# Shaping a nanobody against glycerol dehydratase

How can a binder cover exposed hydrophobic side chains while also satisfying the charges and backbone groups among them? This site on Clostridium glycerol dehydratase poses that problem across strands, loops and the end of a helix. All structures and outcomes here are computed, and none has been tested by experiment.

Target sequence: MIKDYNHPSIFVYCSLGINEVDIEEILWGIEEEGIPFILKNKDLNDAKELANLAANDSKLSVGIGVNSKGDVSLTINKLKEEEPLFFINLEEGNTCLRSLGANGARLVKGMPLKNI

Starting nanobody: QGQLVESGGGLVQPGGSLRLSCADAGSGFENAILAWYRQAPGKERELVARIIGEINTYYADFVKGRFTISRDNAKSTLYLQMNSLKPEDTAMYYCARIDFRGGIWPEYWGQGTRVTVSA

The predicted pose of the binder on its target:
């Protein structure tokens, strides 16, 4: 069975203290829209920097960053690091988190974005 | 596609207000990422505000609540309401549109409208 490590995916980069369960609504949002994701922890704690790195590493050019304070940033590789498309916090609730993940995938698909 | 026309710039005293408009003749306005940028003489162009959809907004730190970006999809028009203007807000203001279909993000710019804030 060949693993496709070059499979185009949205990248989700998290600070070391963030577990998959903390962000599962974001991940489910991406999955529901039918786009694969790669999740990695990085030794960085700025959500905008994490998202920018993720977008630039992604072949789909979409990145999400989550820091230890629960800040969440969504961006594309065309934008400056300090100027993300969306910037929210994990405390804003599951509907908001789910919509942010879905918007990551909708950027890839060119579909109308959900309001957050 | 990509015919953006700004208006509403002018000369205003410190503390004053202006409303910039950007008319978009292109299709798909309601799905576009829309932004205002500014460029002062000798400085780099910088983001002022961005709007996605009707309510998802982002503002540069220097805005500090003084400006409001909005859109009217029925008129295909982007707005920037600028209040409490300061001399350092003097710049050419550009509207920009980024389409997000197909993984390629074409970027379109207007010609700019001039804002001068001085006594």

Numbering is sequential along each chain and follows no antibody scheme. Each variant is built from and compared with the reference, the best design so far.

## CDR2 and the neighboring loops

What do phenylalanine in place of the binder's Tyr58, valine in place of Ile98 and alanine in place of Gly103 achieve? They are predicted to be neutral, so the starting design remains the reference. In CDR2, the ring at 58 still lies against target Glu83, suggesting that its hydroxyl is dispensable. The two CDR3 positions only graze the target, before and after.

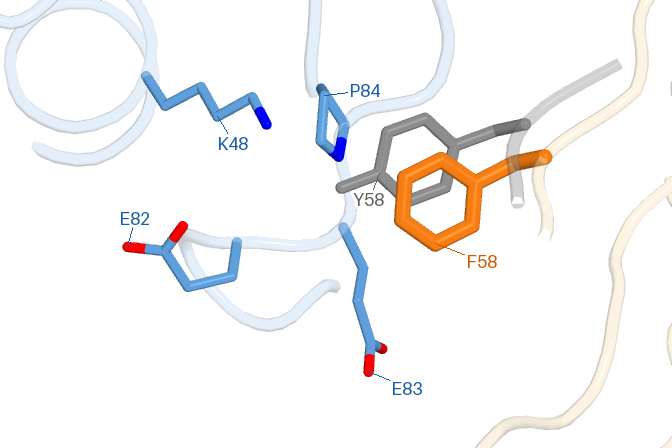
Phenylalanine (orange) in place of Tyr58 (gray), with target Lys48, Glu82, Glu83 and Pro84 (blue). Here and below, any dashes link polar atoms that lie close in one sampled model; some don't hold up in repeat predictions, and the text doesn't count them.

How does leucine fare in place of Arg50, in CDR2? It ranks far worse. Arginine rests against target Leu79 and Glu83, forms a salt bridge with Glu83 and hydrogen-bonds to the backbone of Glu83 and Pro84. Leucine's side chain can make none of those polar bonds, which may explain why the variant cannot be placed reliably.

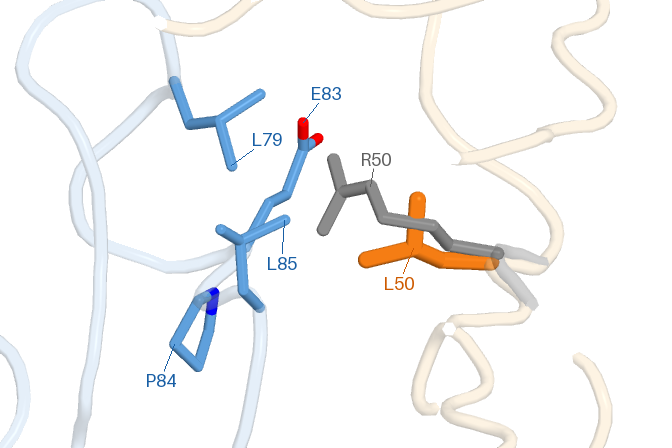
Leucine in place of Arg50, overlaid on the reference pose by target Leu79, Glu83 and Pro84.

What about serine in place of Asn31, in CDR1? The ranking hardly moves. Asparagine meets target Pro112, whereas the shorter serine merely brushes Gly110. Binder Phe100 shifts from target Leu107 and Gly110 to Val108, and Arg50 loses its salt bridge, apparently at little cost.

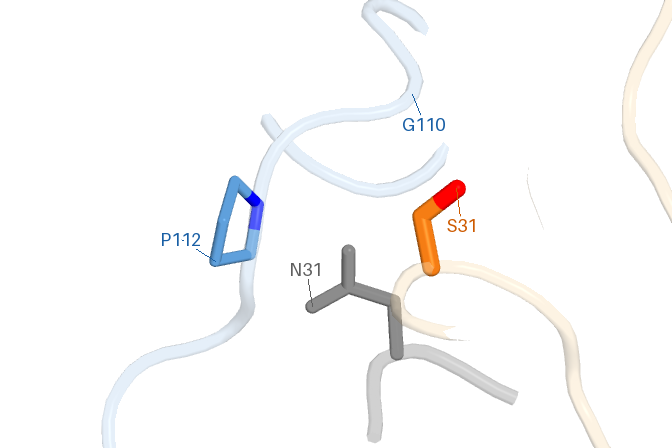
Serine in place of Asn31, beside target Gly110 and Pro112.

What follows from valine in place of Arg50, asparagine in place of Arg101 and glutamine in place of Glu107? The set is computed to be highly unfavorable, with no dependable pose. It removes the polar group of Arg50 and the CDR3 charge that pairs Glu107 with target Lys78, while Arg101 had only skimmed target Gly110. Position 50 is a likely contributor, though not isolated here.

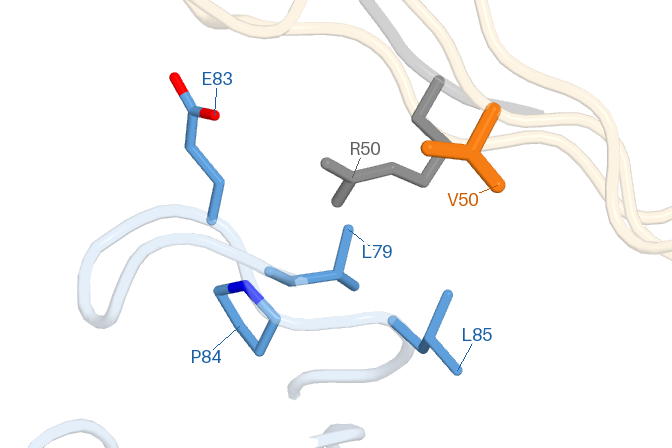
Valine in place of Arg50, near target Leu79, Glu83 and Pro84.

## CDR3 and the face around target Glu83

What happens with alanine in place of Trp105, in CDR3? The variant ranks about level with the reference. Tryptophan covers target Ser61, Val62, Ile76 and Lys78; alanine keeps only Lys78, adding a hydrogen bond from its own backbone. Binder Phe100 leaves target Gly110 and Leu113 for the vacated surface, so one aromatic ring seems to stand in for another.

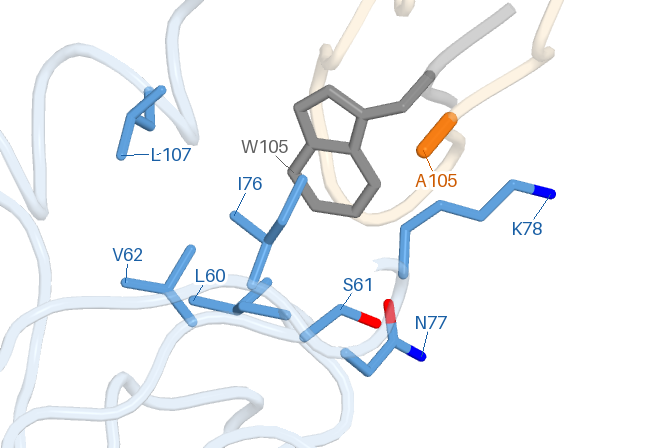
Alanine in place of Trp105, with target Ser61, Val62, Ile76 and Lys78.

How does phenylalanine in place of Arg50 compare? It is far inferior by the score and has no trustworthy pose. A ring could in principle cover target Leu79, but it offers no hydrogen-bond donor to the nearby backbone.

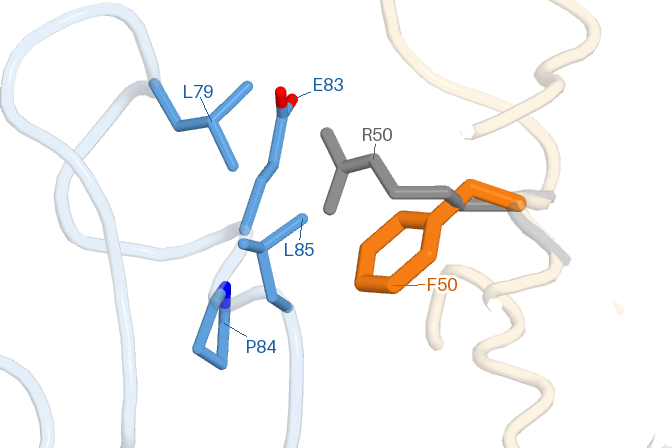
Phenylalanine in place of Arg50, overlaid on the reference pose near target Leu79 and Glu83.

What comes of glutamate in place of Arg50, aspartate in place of Asn56 and alanine in place of Tyr58? They are predicted to be strongly deleterious, leaving the placement uncertain. In the reference, Asn56 touches target Phe86 and hydrogen-bonds to the Ile116 backbone, while Arg50 and Tyr58 both meet target Glu83. Repulsion between the new Glu50 and that acid is plausible, but the effects cannot be separated.

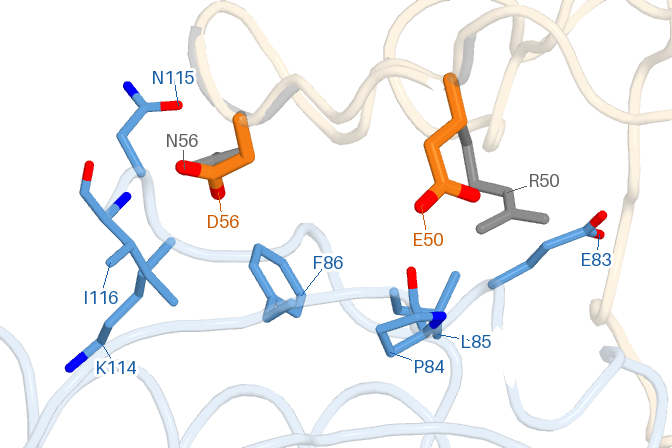
Glutamate in place of Arg50 and aspartate in place of Asn56, overlaid on the reference pose with target Glu83, Phe86 and Ile116.

## The target's strands and terminal loop

What is the effect of asparagine in place of Gly53, leucine in place of Ile55 and serine in place of Gly103? Together they are predicted to be neutral. Both glycines had made only faint contact; now Asn53 hydrogen-bonds to target Asn115 and Ser103 meets target Leu60. Leu55 retains isoleucine's contact with Asn115. Losses may offset the gains, as binder Glu107 parts from target Lys78 and Arg50 no longer packs against Glu83.

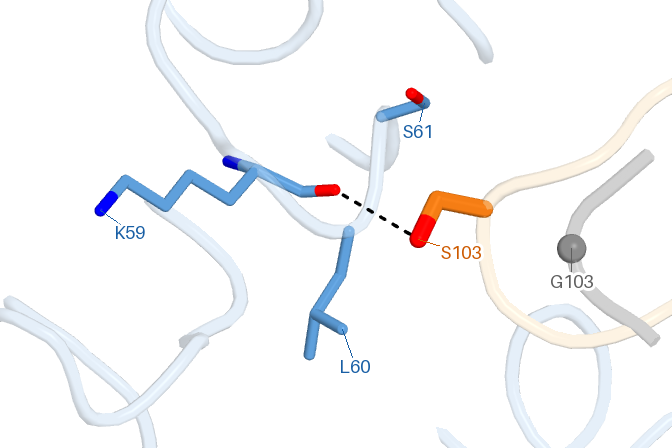
Serine in place of Gly103, beside target Lys59, Leu60 and Ser61.

And tryptophan in place of Ile33, leucine in place of Ile52 and asparagine in place of Gly53? This variant ranks far worse, with no reliable pose. Ile33 in CDR1 and Ile52 in CDR2 both lean on target Leu85, and Ile52 also reaches Phe86 and Leu113. Since Asn53 was tolerated in the previous variant, added bulk or altered branching at this hydrophobic patch is the likelier cause.

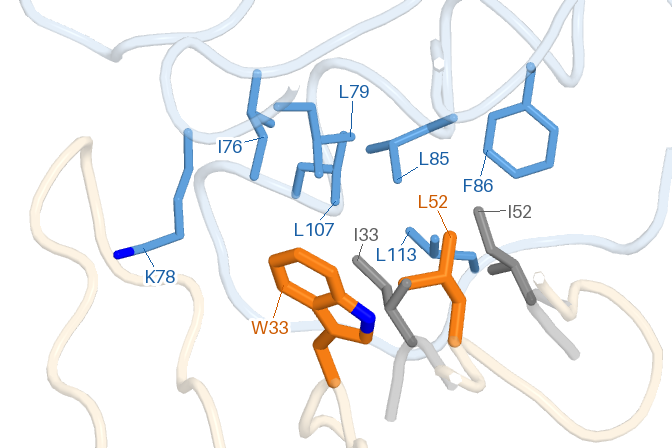
Leucine in place of Ile52 and tryptophan in place of Ile33, with target Leu85, Phe86, Leu107 and Leu113.

Where does tyrosine in place of Arg50 rank? It comes out far worse, and its position on the target is unresolved. A hydroxyl on a rigid ring apparently cannot reproduce arginine's bonds to the backbone of target Glu83 and Pro84.

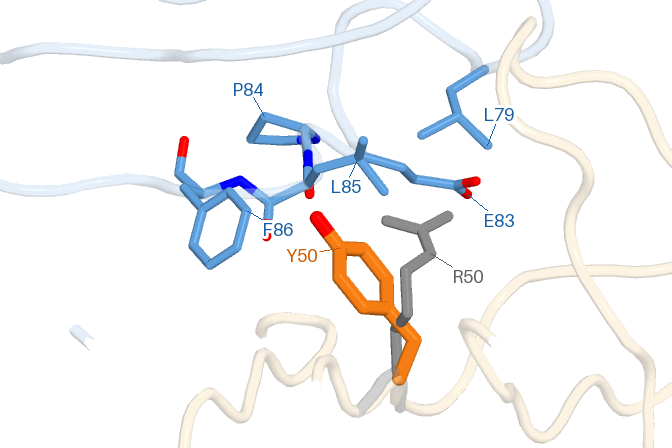
Tyrosine in place of Arg50, overlaid on the reference pose with target Leu79, Glu83 and Pro84.

What results from tryptophan in place of Asn31, asparagine in place of Ile55 and lysine in place of Tyr58? The combination is computed to be very unfavorable. The original residues touch target Pro112, Asn115 and Glu83, respectively. Size, polarity and charge all change, and without a credible pose the contacts cannot identify the cause.

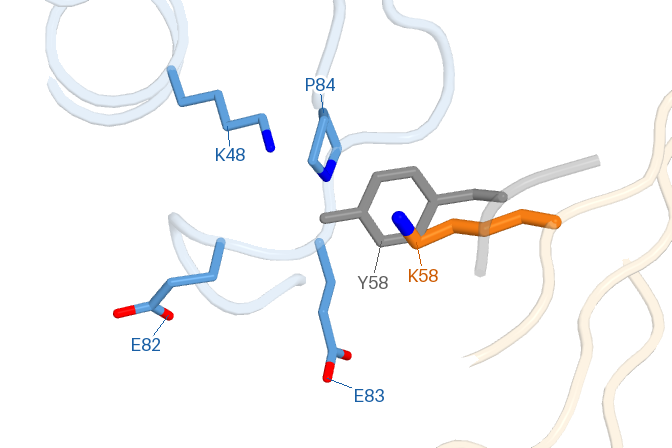
Lysine in place of Tyr58, with target Lys48, Glu82 and Glu83.

How does valine fare in place of Ile52? It ranks better and becomes the reference. One carbon smaller and still beta-branched, valine keeps target Leu85 and Phe86 but releases Leu113. Binder Asn31 gains a hydrogen bond to the target Gly110 backbone, and Phe100 moves from target Leu107, Gly110 and Leu113 to Leu60 and Val108. The smaller side chain may let neighboring loops settle differently.

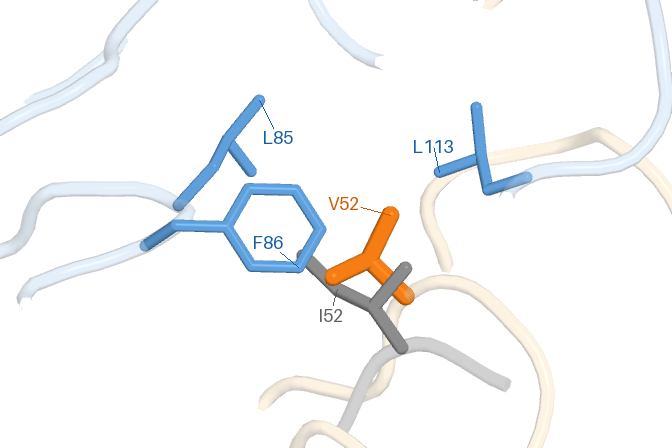
Valine in place of Ile52, with target Leu85, Phe86 and Leu113.

## CDR1 and the loop at target Gly110

With Val52 retained, what do glutamine in place of Asn31, serine in place of Glu54 and glutamine in place of Asn56 do? They are predicted to be deleterious. Position 31 trades target Pro112 for Met111 and still touches Gly110 but loses the hydrogen bond, perhaps because glutamine is too long. Position 54 still grazes target Asn115 and 56 still meets Phe86, though either could contribute.

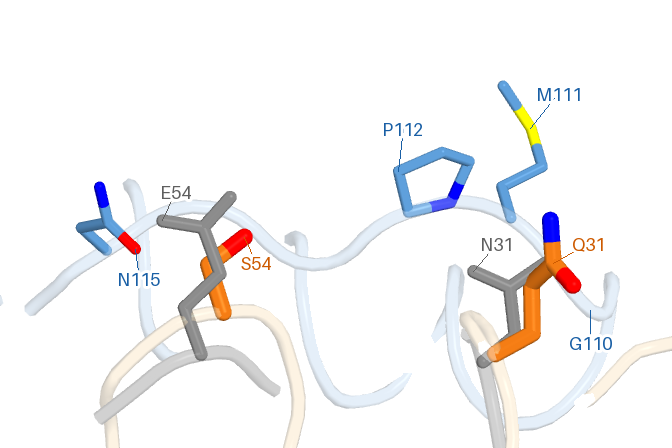
Glutamine in place of Asn31 and serine in place of Glu54, with target Gly110, Met111, Pro112 and Asn115.

What about serine in place of Glu30, threonine in place of Asn31 and asparagine in place of Pro106? The variant is far superior by the score, and all three substitutions join Val52 in the reference. Threonine keeps the hydrogen bond to the target Gly110 backbone and adds Met111 to the contacts with Gly110 and Pro112, as might suit a side chain bearing both hydroxyl and methyl groups. Binder Gly103 loses a backbone hydrogen bond to target Ser61. Positions 30 and 106 make no persistent target contact before or after, but could affect loop shape, so the credit belongs to the set.

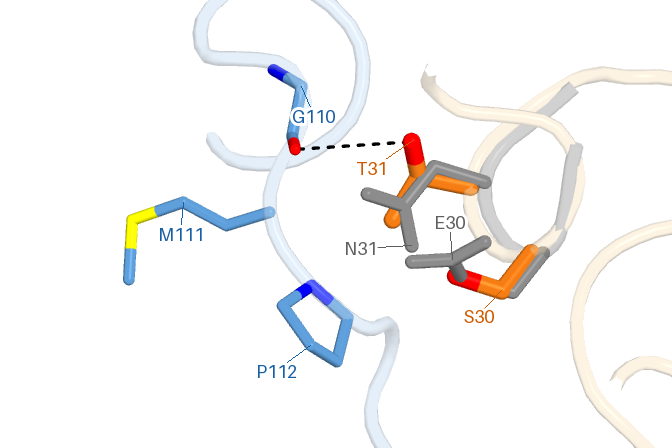
Threonine in place of Asn31 and serine in place of Glu30, with target Gly110, Met111 and Pro112.

## CDR2 beside target Glu83

How do lysine in place of Arg50, aspartate in place of Glu54 and arginine in place of Tyr58 perform? They rank far worse. Lysine keeps the hydrogen bond to the target Glu83 backbone but loses the one to Pro84, along with the packing against Leu79 and Glu83. Asp54 loses a faint contact with target Asn115, and Arg58 leaves Glu83 and sits near the like charge of target Lys48. Binder Trp105 also loses a hydrogen bond to the target Ser61 backbone.

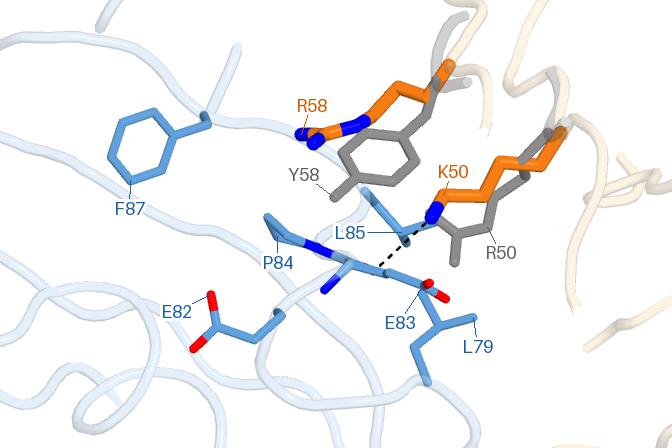
Lysine in place of Arg50 and arginine in place of Tyr58, with target Leu79, Glu83 and Pro84.

What does arginine in place of Tyr58 do alone? It is predicted to be neutral and is not kept. Like tyrosine, it lies against target Glu83, despite nearby Lys48. This points to Lys50 as the likely problem in the previous variant, although Asp54 is untested alone.

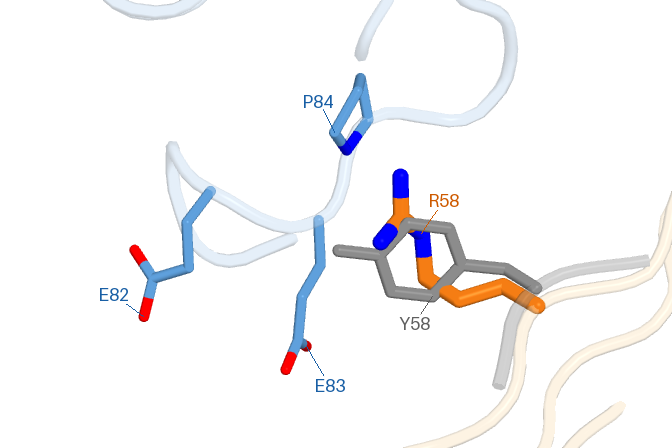
Arginine in place of Tyr58, beside target Glu82, Glu83 and Pro84.

## The whole interface

The best design carries Ser30, Thr31, Val52 and Asn106. It ranks far better than the start and has a confidently predicted interface.

Final sequence: QGQLVESGGGLVQPGGSLRLSCADAGSGFSTAILAWYRQAPGKERELVARIVGEINTYYADFVKGRFTISRDNAKSTLYLQMNSLKPEDTAMYYCARIDFRGGIWNEYWGQGTRVTVSA

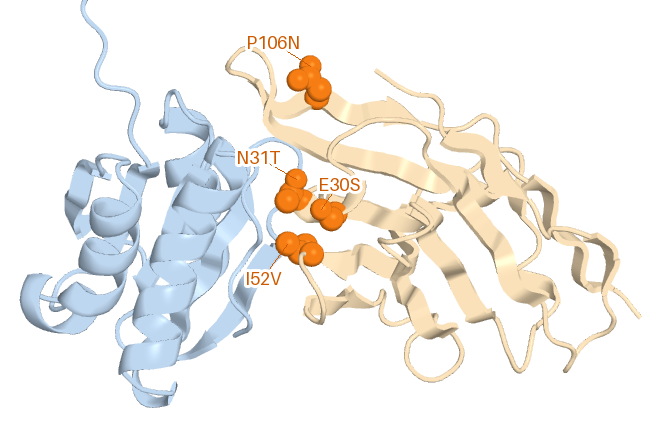
The final complex, with the target pale blue, the binder pale orange and side chains that differ from the start as orange spheres.

The predictions favor arginine at binder position 50, whose forked tip can bond to the backbone of both target Glu83 and Pro84; positive charge alone appears insufficient. They favor compact hydrophobic residues nearby, with Val52 on target Phe86 and Ile33 on Leu85 and Leu107. At 31, the best design has a short hydrogen-bond donor facing target Gly110.

In CDR3, aromatic Phe100 covers target Leu60 and Val108, and Trp105 covers the surface around Val62 and Ile76, although alanine is tolerated at 105. Position 58 accepts tyrosine, phenylalanine or arginine against target Glu83. The predictions argue most clearly against replacing Arg50 and, more tentatively because the evidence comes from combined substitutions, against larger side chains at 31 or 33.